# Reading an antibody interface, swap by swap

Let's begin with an arginine. It sits on a strand of our target, an ABM domain-containing protein from Rhizobiaceae, offering a long side chain tipped with positive charge. Elsewhere in the site, helices mix charged and nonpolar residues.

Here is the target: MVYIIAYLTAHAGKGDEVVALTTPLIEATLKEAGCVSYELYRKPTDPDALVFVETWKDRAAIDAHFAEPHLKAFQTAAANLLASARVEIVHPEKIEVV

And here is our starting antibody Fv: VH: QVQLVQSGAEVKKPGASVKVSCKASGYGLTSRPFHWVRQAPGQGLEWMGYIDTFDGEAKYNEKFRGKATMTSDTSASTAYMELSSLRSDDTAVYYCARRGWTSSGFDYWGQGTTVTVSS VL: DIVMTQSPSTLSASVGDRVTITCKASQDVSYALAWYQQKPGKAPKLLISDGKFLQSGVPSRFSGSGSGTEFTLTISSLQPDDFATYFCQQSDLPPYTFGQGTKLEIK

Predicted starting complex, target first:
């Protein structure tokens, strides 16, 4: 199991536009065989700050996701709405549920 | 669009150090990690590592551990790479590059900085 | 380290020819493969990402295919501007290694 944490910061006042673009992305991504979870969250104190928290079966599933048309469509549409994007691929040593 | 502009060519003697800069500018998505790629004369491309501007941490290709030090100045949208204890085989063109938002490859490249090490 | 092996190392061709360059990975890299063009004294230019996606502003005569361990770059009708060196790069596992390059020369 591999995690993606993707921090997105929209240009000032553009957060709602970015969120609107994510609906078709989320719907299509959840249908990918390798996708375990795909969650979008918004910072309460900054509506332009967003984070995706994702879990994937393995790294090959992530590479397949990065090649999907629905992700490329989102990235293209959001490119001028975003000031920053930081994507972490996290290979956990273990997961402990408390 | 995003543009990566590097500092100018450097001529150094063996044992010296050099610090190369790379500034990101333009409209759109400019806040991304900076990668560094080396090309020795007449040779191929070698990935050296990257600097994450979010937390200031660098990740190095093991080959360049101890040779290269990568840092950033987020307020200036600028990354730096310092090469220490220069040798003649450090003579190369050094590129900064951005890993693509819409691609798996490096979609933007600096113009390159030539570092020449000679006595 | 994943070793990327290109073939051929040098290719002589004429304007109008169809050319194919192959890149082989020492292990499965899924779709995480890019192709670059480099002209003398210039930075590399990204042509193809994710094995097959043509980058904006790249002529449609360029195409990429493959996944896993074997990838190809094809130029369907070679133009004068296409004489350059071509590199592949995997981005599946750091260090993100490049192929040794293929020099495409005028015949």
């Amino acid at each position: 199991m591999v995690y993606i944490i993707a921090y997105l910061t929209a240009h000032a006042g553009k957060g709602d536009e970015v969120v609107a673009l994510t609906t078709p992305l989320i719907e299509a991504t959840l249908k990918e065989a390798g996708c375990v979870s795909y969650e979008l969250y918004r910072k309460p104190t900054d509506p332009d700050a967003l984070v995706f928290v994702e879990t994937w079966k393995d790294r090959a599933a992530i590479d397949a996701h990065f090649a999907e048309p629905h992700l490329k469509a989102f990235q293209t549409a959001a490119a001028n709405l975003l000031a920053s994007a930081r994507v972490e691929i996290v290979h956990p040593e273990k997961i402990e549920v408390v | 669009q995003v543009q990566l502009v590097q500092s100018g060519a450097e001529v150094k003697k063996p044992g010296a150090s050099v610090k190369v800069s790379c500034k990101a500018s333009g409209y759109g998505l400019t806040s991304r990690p900076f990668h560094w790629v080396r090309q020795a004369p007449g040779q191929g491309l070698e990935w050296m590592g990257y600097i994450d501007t979010f937390d200031g941490e660098a990740k190095y290709n093991e080959k360049f551990r101890g040779k290269a030090t990568m840092t950033s100045d987020t307020s200036a949208s600028t990354a730096y790479m310092e090469l220490s204890s220069l040798r003649s085989d450090d003579t190369a063109v050094y590129y900064c590059a951005r890993r693509g938002w819409t691609s798996s490859g490096f979609d933007y490249w600096g113009q390159g900085t030539t570092v020449t090490v000679s006595s | 380290d994943i070793v990327m092996t290109q073939s051929p190392s040098t290719l002589s061709a004429s304007v109008g020819d169809r050319v194919t360059i192959t890149c082989k990975a020492s292990q499965d890299v899924s779709y995480a493969l890019a192709w670059y063009q480099q002209k003398p004294g210039k930075a590399p230019k990204l042509l193809i990402s994710d094995g097959k996606f043509l980058q904006s502003g790249v002529p449609s005569r360029f195409s990429g295919s493959g996944s896993g361990t074997e990838f190809t770059l094809t130029i369907s009708s070679l133009q004068p501007d296409d004489f350059a060196t071509y590199f592949c790069q995997q981005s599946d596992l750091p260090p993100y290694t490049f192929g040794q390059g293929t020099k495409l020369e005028i015949k």

Every structure and outcome here is computed, with no affinity measurement behind it. Numbering runs sequentially along each chain, rather than by an antibody scheme. I label antibody residues heavy or light; all others are the target's. Each design is built on, and compared with, the best so far: the baseline.

## Light p.Phe53Val

Light Phe53, in CDR-L2, rests against Ala67 and Lys72. The valine form is predicted to perform far worse than the baseline. No reliable pose emerges, so we can only suspect that the ring's broad surface matters.

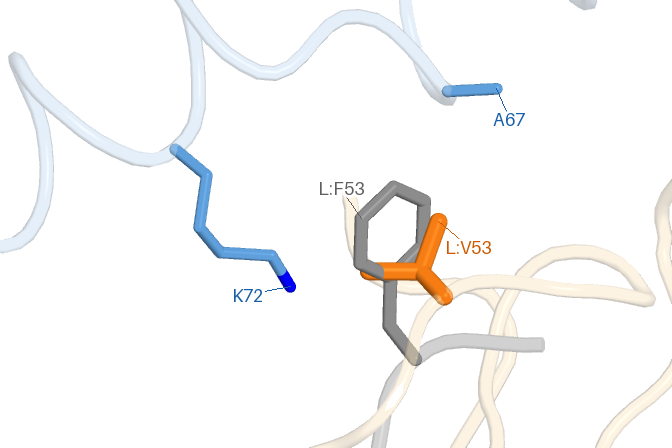
Light p.Phe53Val beside Ala67 and Lys72, with the old side chain gray, the new one orange and target residues blue. Here and below, any dashes link polar atoms that lie close in one sampled model; the description keeps to bonds found in a majority of the models.

## Heavy p.Arg32Asp

Heavy Arg32, in CDR-H1, hydrogen-bonds to Ala85's backbone. Aspartate leaves us a far stronger predicted binder, our new baseline. It forms a salt bridge with Arg86, our opening arginine, and heavy Arg99 no longer sits near Arg59. Better charge matching probably explains the gain.

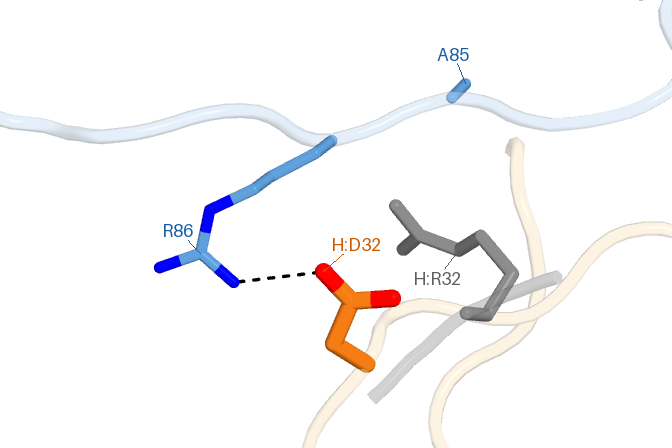
Heavy p.Arg32Asp with Ala85 and Arg86.

## Light p.Ser30Arg

Light Ser30, in CDR-L1, touches Ala60 and Asp63. With arginine, predicted binding weakens sharply. It lies against Arg59 and Asp63, but light Ser91 and light Asp92 lose their backbone hydrogen bonds to Arg59. Its bulk may displace that neighboring loop.

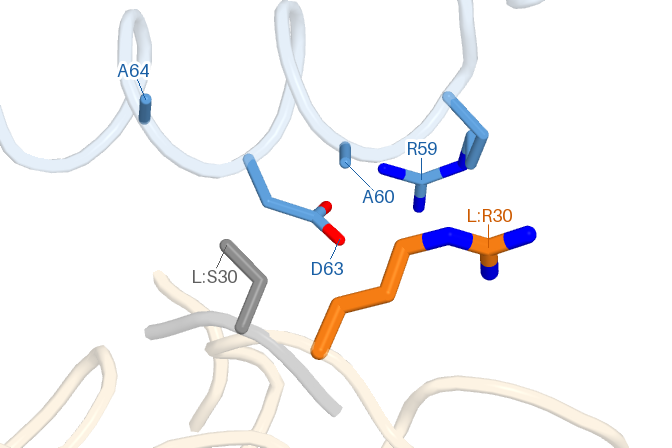
Light p.Ser30Arg among Arg59, Ala60, Asp63 and Ala64.

## Heavy p.Leu29Phe + heavy p.Asp52Glu

Heavy Leu29, in CDR-H1, contacts Leu82 and Ser84; heavy Asp52, in CDR-H2, pairs with Arg86. Enlarged to phenylalanine and glutamate, they give a form predicted to perform far worse. Without a dependable pose, we cannot see why or blame either swap alone.

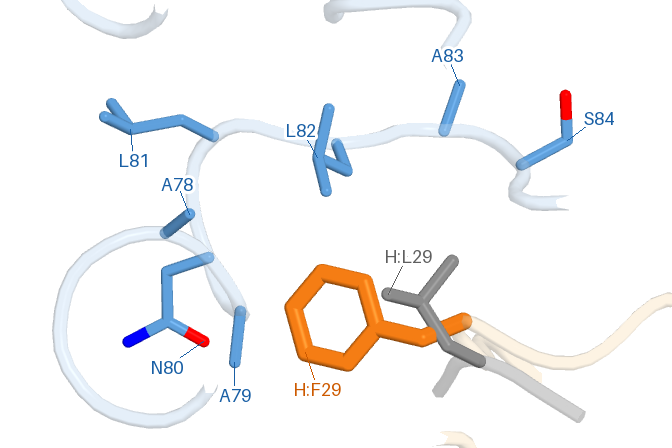
Heavy p.Leu29Phe, overlaid on the earlier pose, near Leu82 and Ser84.

## Heavy p.Leu29Phe + heavy p.Asp52Trp

Take the same phenylalanine, beside Leu82 and Ser84, and now replace Arg86's partner, heavy Asp52, with tryptophan. This leaves a far weaker predicted binder. Its placement is uncertain; added bulk and lost charge are both plausible causes.

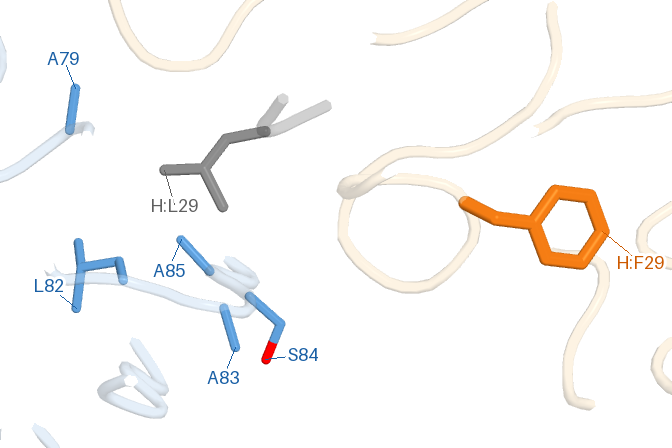
Heavy p.Leu29Phe, overlaid on the earlier pose, near Leu82, Ser84 and Ala85.

## Heavy p.Phe54Lys + light p.Asp92Arg

Heavy Phe54, in CDR-H2, leans on Arg86. Light Asp92, in CDR-L3, bonds to Arg59 through its backbone and sits near the similarly charged Asp63. With lysine and arginine respectively, predicted binding weakens.

The new arginine bridges to Asp63, but light Ser91 loses its bond to Arg59. Both new charges adjoin target arginines, so repulsion may outweigh the bridge.

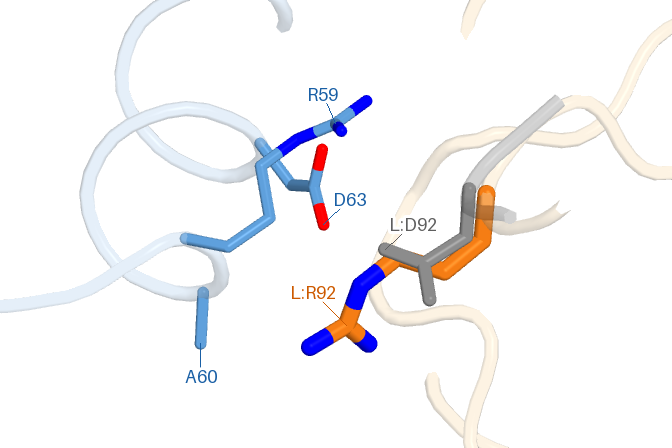
Light p.Asp92Arg with Arg59, Ala60 and Asp63.

## Heavy p.Leu29Arg + light p.Phe53Arg

Arginines replace heavy Leu29, against Leu82 and Ser84, and light Phe53, against Ala67 and Lys72. This form is modelled to perform far below the baseline. No trustworthy pose results, though charge may suit these packing positions poorly.

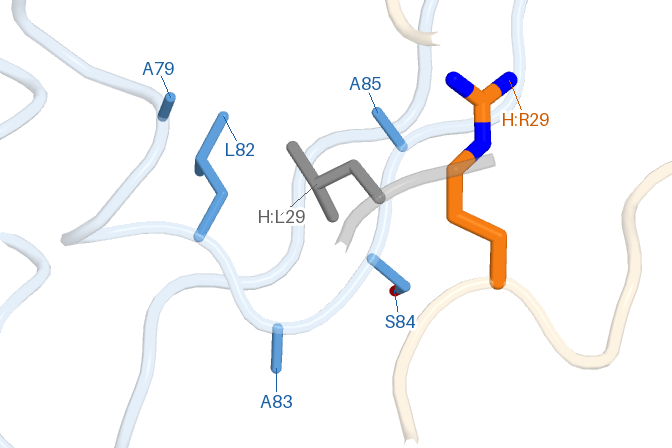
Heavy p.Leu29Arg, overlaid on the earlier pose, near Leu82 and Ser84.

## Heavy p.Ser103Trp

Heavy Ser103, in CDR-H3, makes no consistent target contact. Tryptophan leaves a much weaker predicted binder. Yet it reaches Phe66, Leu71, Gln75 and Val87. These added contacts don't explain the loss.

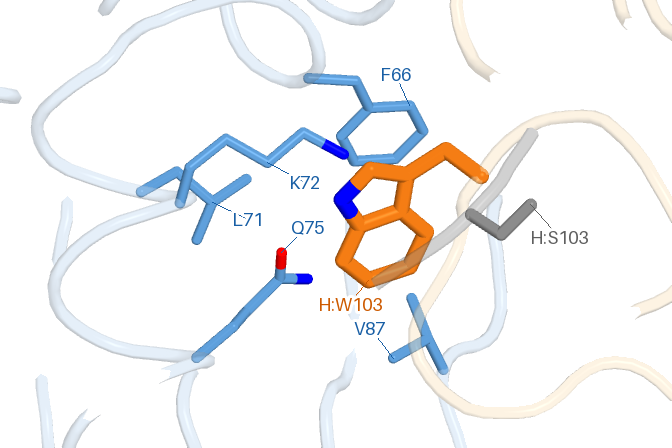
Heavy p.Ser103Trp among Phe66, Leu71, Gln75 and Val87.

## Light p.Ser49Gln

Light Ser49, a framework residue, grazes Lys72. With glutamine, predicted binding weakens. That contact stays marginal, while both CDR-L3 backbone bonds to Arg59 disappear, suggesting an indirect shift in fit.

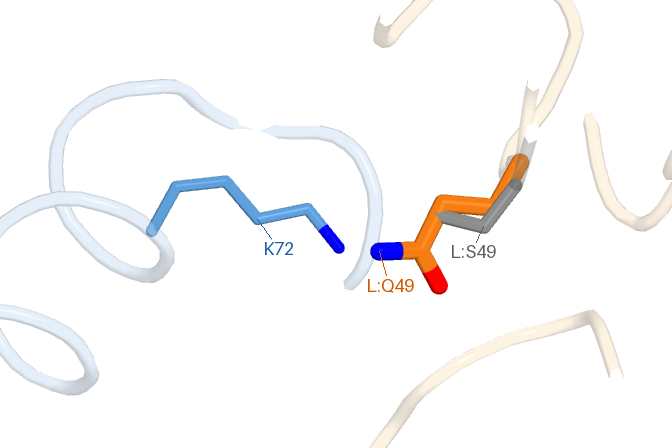
Light p.Ser49Gln beside Lys72.

## Light p.Ser30Asn

Back to light Ser30, against Ala60 and Asp63. The asparagine form is predicted to perform far worse. It keeps both contacts and hydrogen-bonds to Asp63, but the two backbone bonds to Arg59 vanish. As with arginine, room seems limited here.

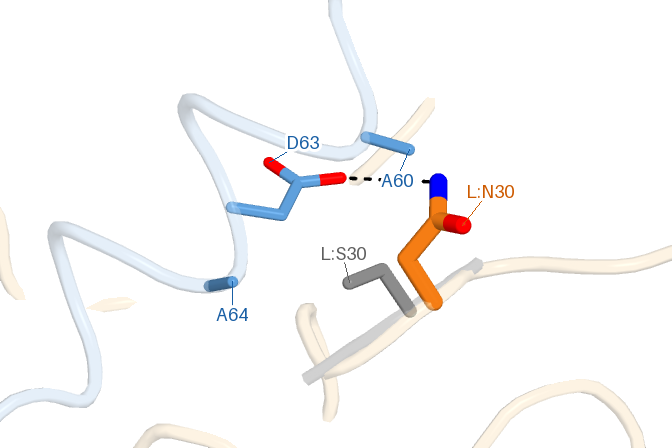
Light p.Ser30Asn with Ala60, Asp63 and Ala64.

## Heavy p.Trp101Phe + heavy p.Thr102Phe

In CDR-H3, heavy Trp101 nestles among Leu8, Phe74, Gln75, Leu82 and Ala85, while heavy Thr102 brushes Lys72 and Gln75. Two phenylalanines leave an about equally good predicted binder, and the baseline stays.

Heavy Phe101 keeps those neighbors, and heavy Phe102 reaches Phe66, Leu71 and Val87. Their backbones bond to Gln75 and Lys72 respectively. This largely nonpolar patch may accept either ring at heavy 101, or the swaps may offset each other.

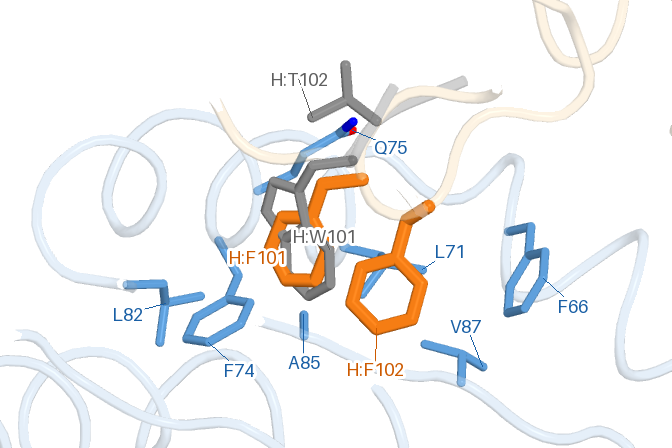
Heavy p.Trp101Phe + heavy p.Thr102Phe among Phe66, Phe74, Gln75 and Leu82.

## Heavy p.Asp32Gln + light p.Asp92Asn

Two acids become amides: heavy Asp32, paired with Arg86, and light Asp92, bonded to Arg59 and near Asp63. With both swaps, predicted binding weakens greatly. Light Asn92 hydrogen-bonds to Asp63, but heavy Gln32 merely skims Ala85. I suspect the lost salt bridge, though this pair cannot isolate it.

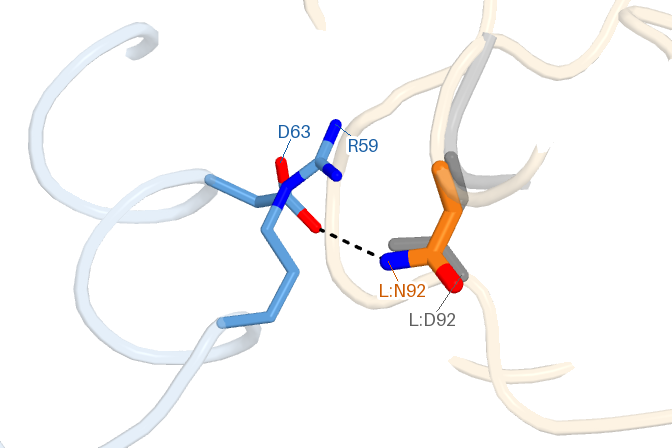
Light p.Asp92Asn with Arg59 and Asp63.

## Heavy p.Asp52Ile

Now heavy Asp52, another partner of Arg86, changes alone. The isoleucine form is predicted to perform far worse. It finds no stable contact, heavy Asp32 also loses its bridge, and both backbone bonds to Arg59 go. This aspartate appears to steady the wider interface.

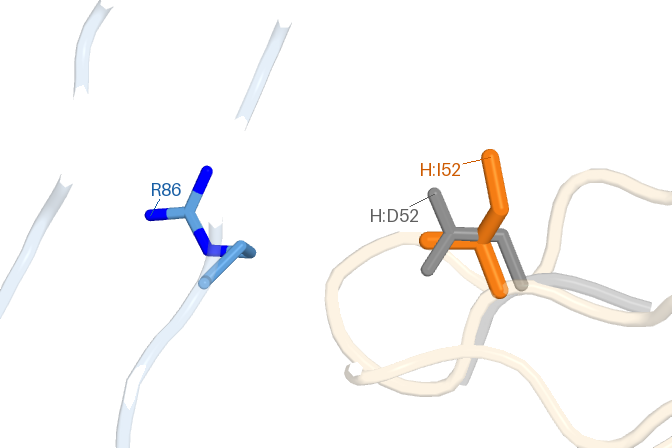
Heavy p.Asp52Ile with Arg86.

## Light p.Lys52Phe

Light Lys52, in CDR-L2, only just reaches Ala67. Phenylalanine leaves a far weaker predicted binder, with no convincing pose. So faint a starting contact doesn't explain this.

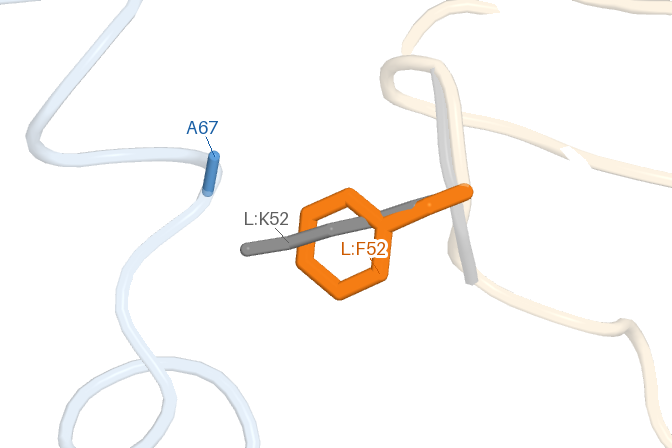
Light p.Lys52Phe, overlaid on the earlier pose, near Ala67.

## Light p.Asp92Gly

Recall that light Asp92 bonds to Arg59 while holding its charge near Asp63. With glycine, predicted binding improves, and we carry this swap forward. Glycine scarcely touches either residue, so relief from repulsion is the likely benefit.

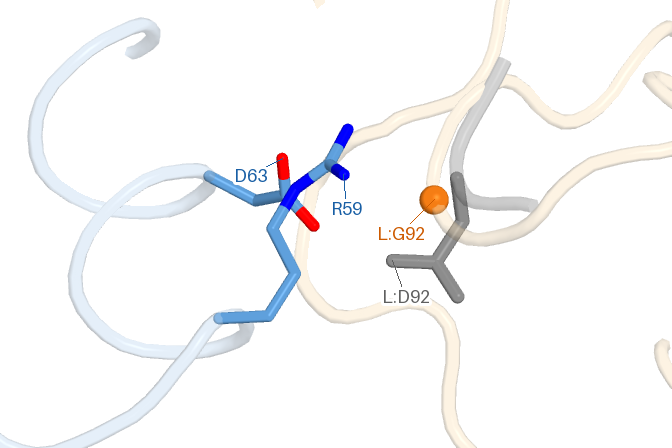
Light p.Asp92Gly with Arg59 and Asp63.

## Heavy p.Ser104Thr + light p.Gly92Thr

Heavy Ser104, in CDR-H3, has no lasting contact, and light Gly92 skims Arg59 and Asp63. The double threonine form is predicted to perform better and becomes the baseline.

Heavy Thr104 meets Phe66. Light Thr92 restores the backbone bond to Arg59 and hydrogen-bonds to Asp63 without bringing a charge. Either swap, or both, could be responsible.

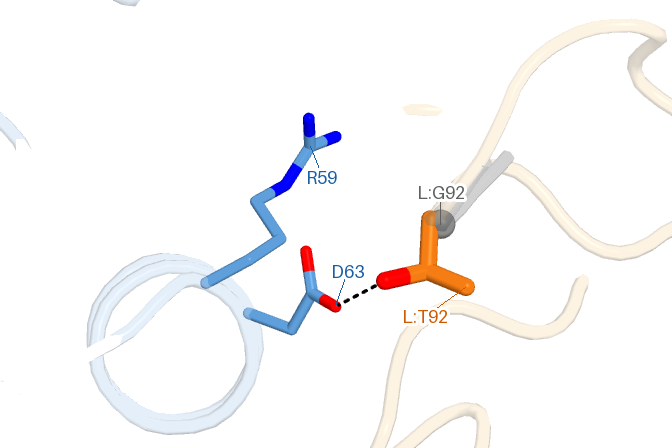
Light p.Gly92Thr with Arg59 and Asp63.

## Light p.Thr92Arg

Light Thr92 holds those bonds to Arg59 and Asp63. Arginine leaves a far weaker predicted binder. It keeps the backbone bond and bridges to Asp63, but brings positive charge against Arg59, while light Ser30 releases Ala60 and light Ala32 releases Asp63. Repulsion and crowding probably outweigh the bridge.

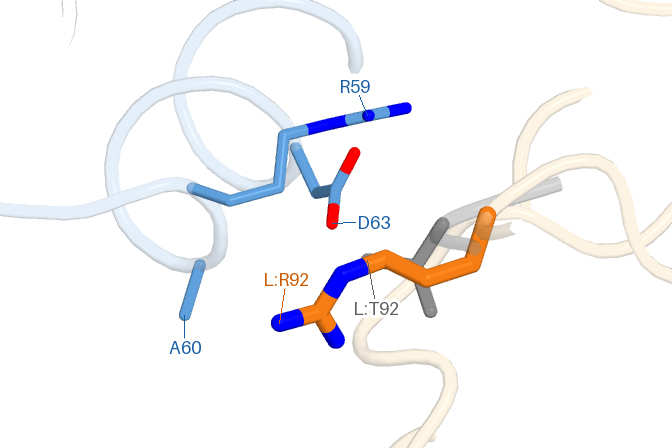
Light p.Thr92Arg with Arg59, Ala60 and Asp63.

## What this target asks of a binder

Our best design carries heavy p.Arg32Asp + heavy p.Ser104Thr + light p.Asp92Thr. It has a confidently modelled interface and is predicted to bind far better than the start.

Here is its sequence: VH: QVQLVQSGAEVKKPGASVKVSCKASGYGLTSDPFHWVRQAPGQGLEWMGYIDTFDGEAKYNEKFRGKATMTSDTSASTAYMELSSLRSDDTAVYYCARRGWTSTGFDYWGQGTTVTVSS VL: DIVMTQSPSTLSASVGDRVTITCKASQDVSYALAWYQQKPGKAPKLLISDGKFLQSGVPSRFSGSGSGTEFTLTISSLQPDDFATYFCQQSTLPPYTFGQGTKLEIK

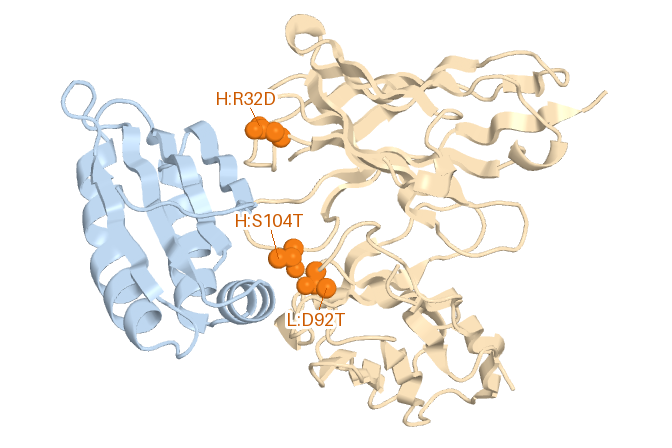
The whole final complex, target pale blue and binder pale orange, with side chains changed from the start as orange spheres.

So we return to Arg86. The predictions favor meeting it with aspartates at heavy 32 and heavy 52, with heavy Phe54 alongside. They support an aromatic ring at heavy 101 and keeping light Phe53. Heavy Leu29 and heavy Thr104 also belong to the favored design, though neither position is tested alone.

Around Arg59 and Asp63, the predictions favor small, uncharged side chains: serine at light 30, and threonine or glycine at light 92. They argue against either charge at light 92, extra bulk at light 30, light 49 or heavy 103, and phenylalanine at light 52. Above all, they warn against gaining a contact at the cost of CDR-L3's backbone bonds to Arg59.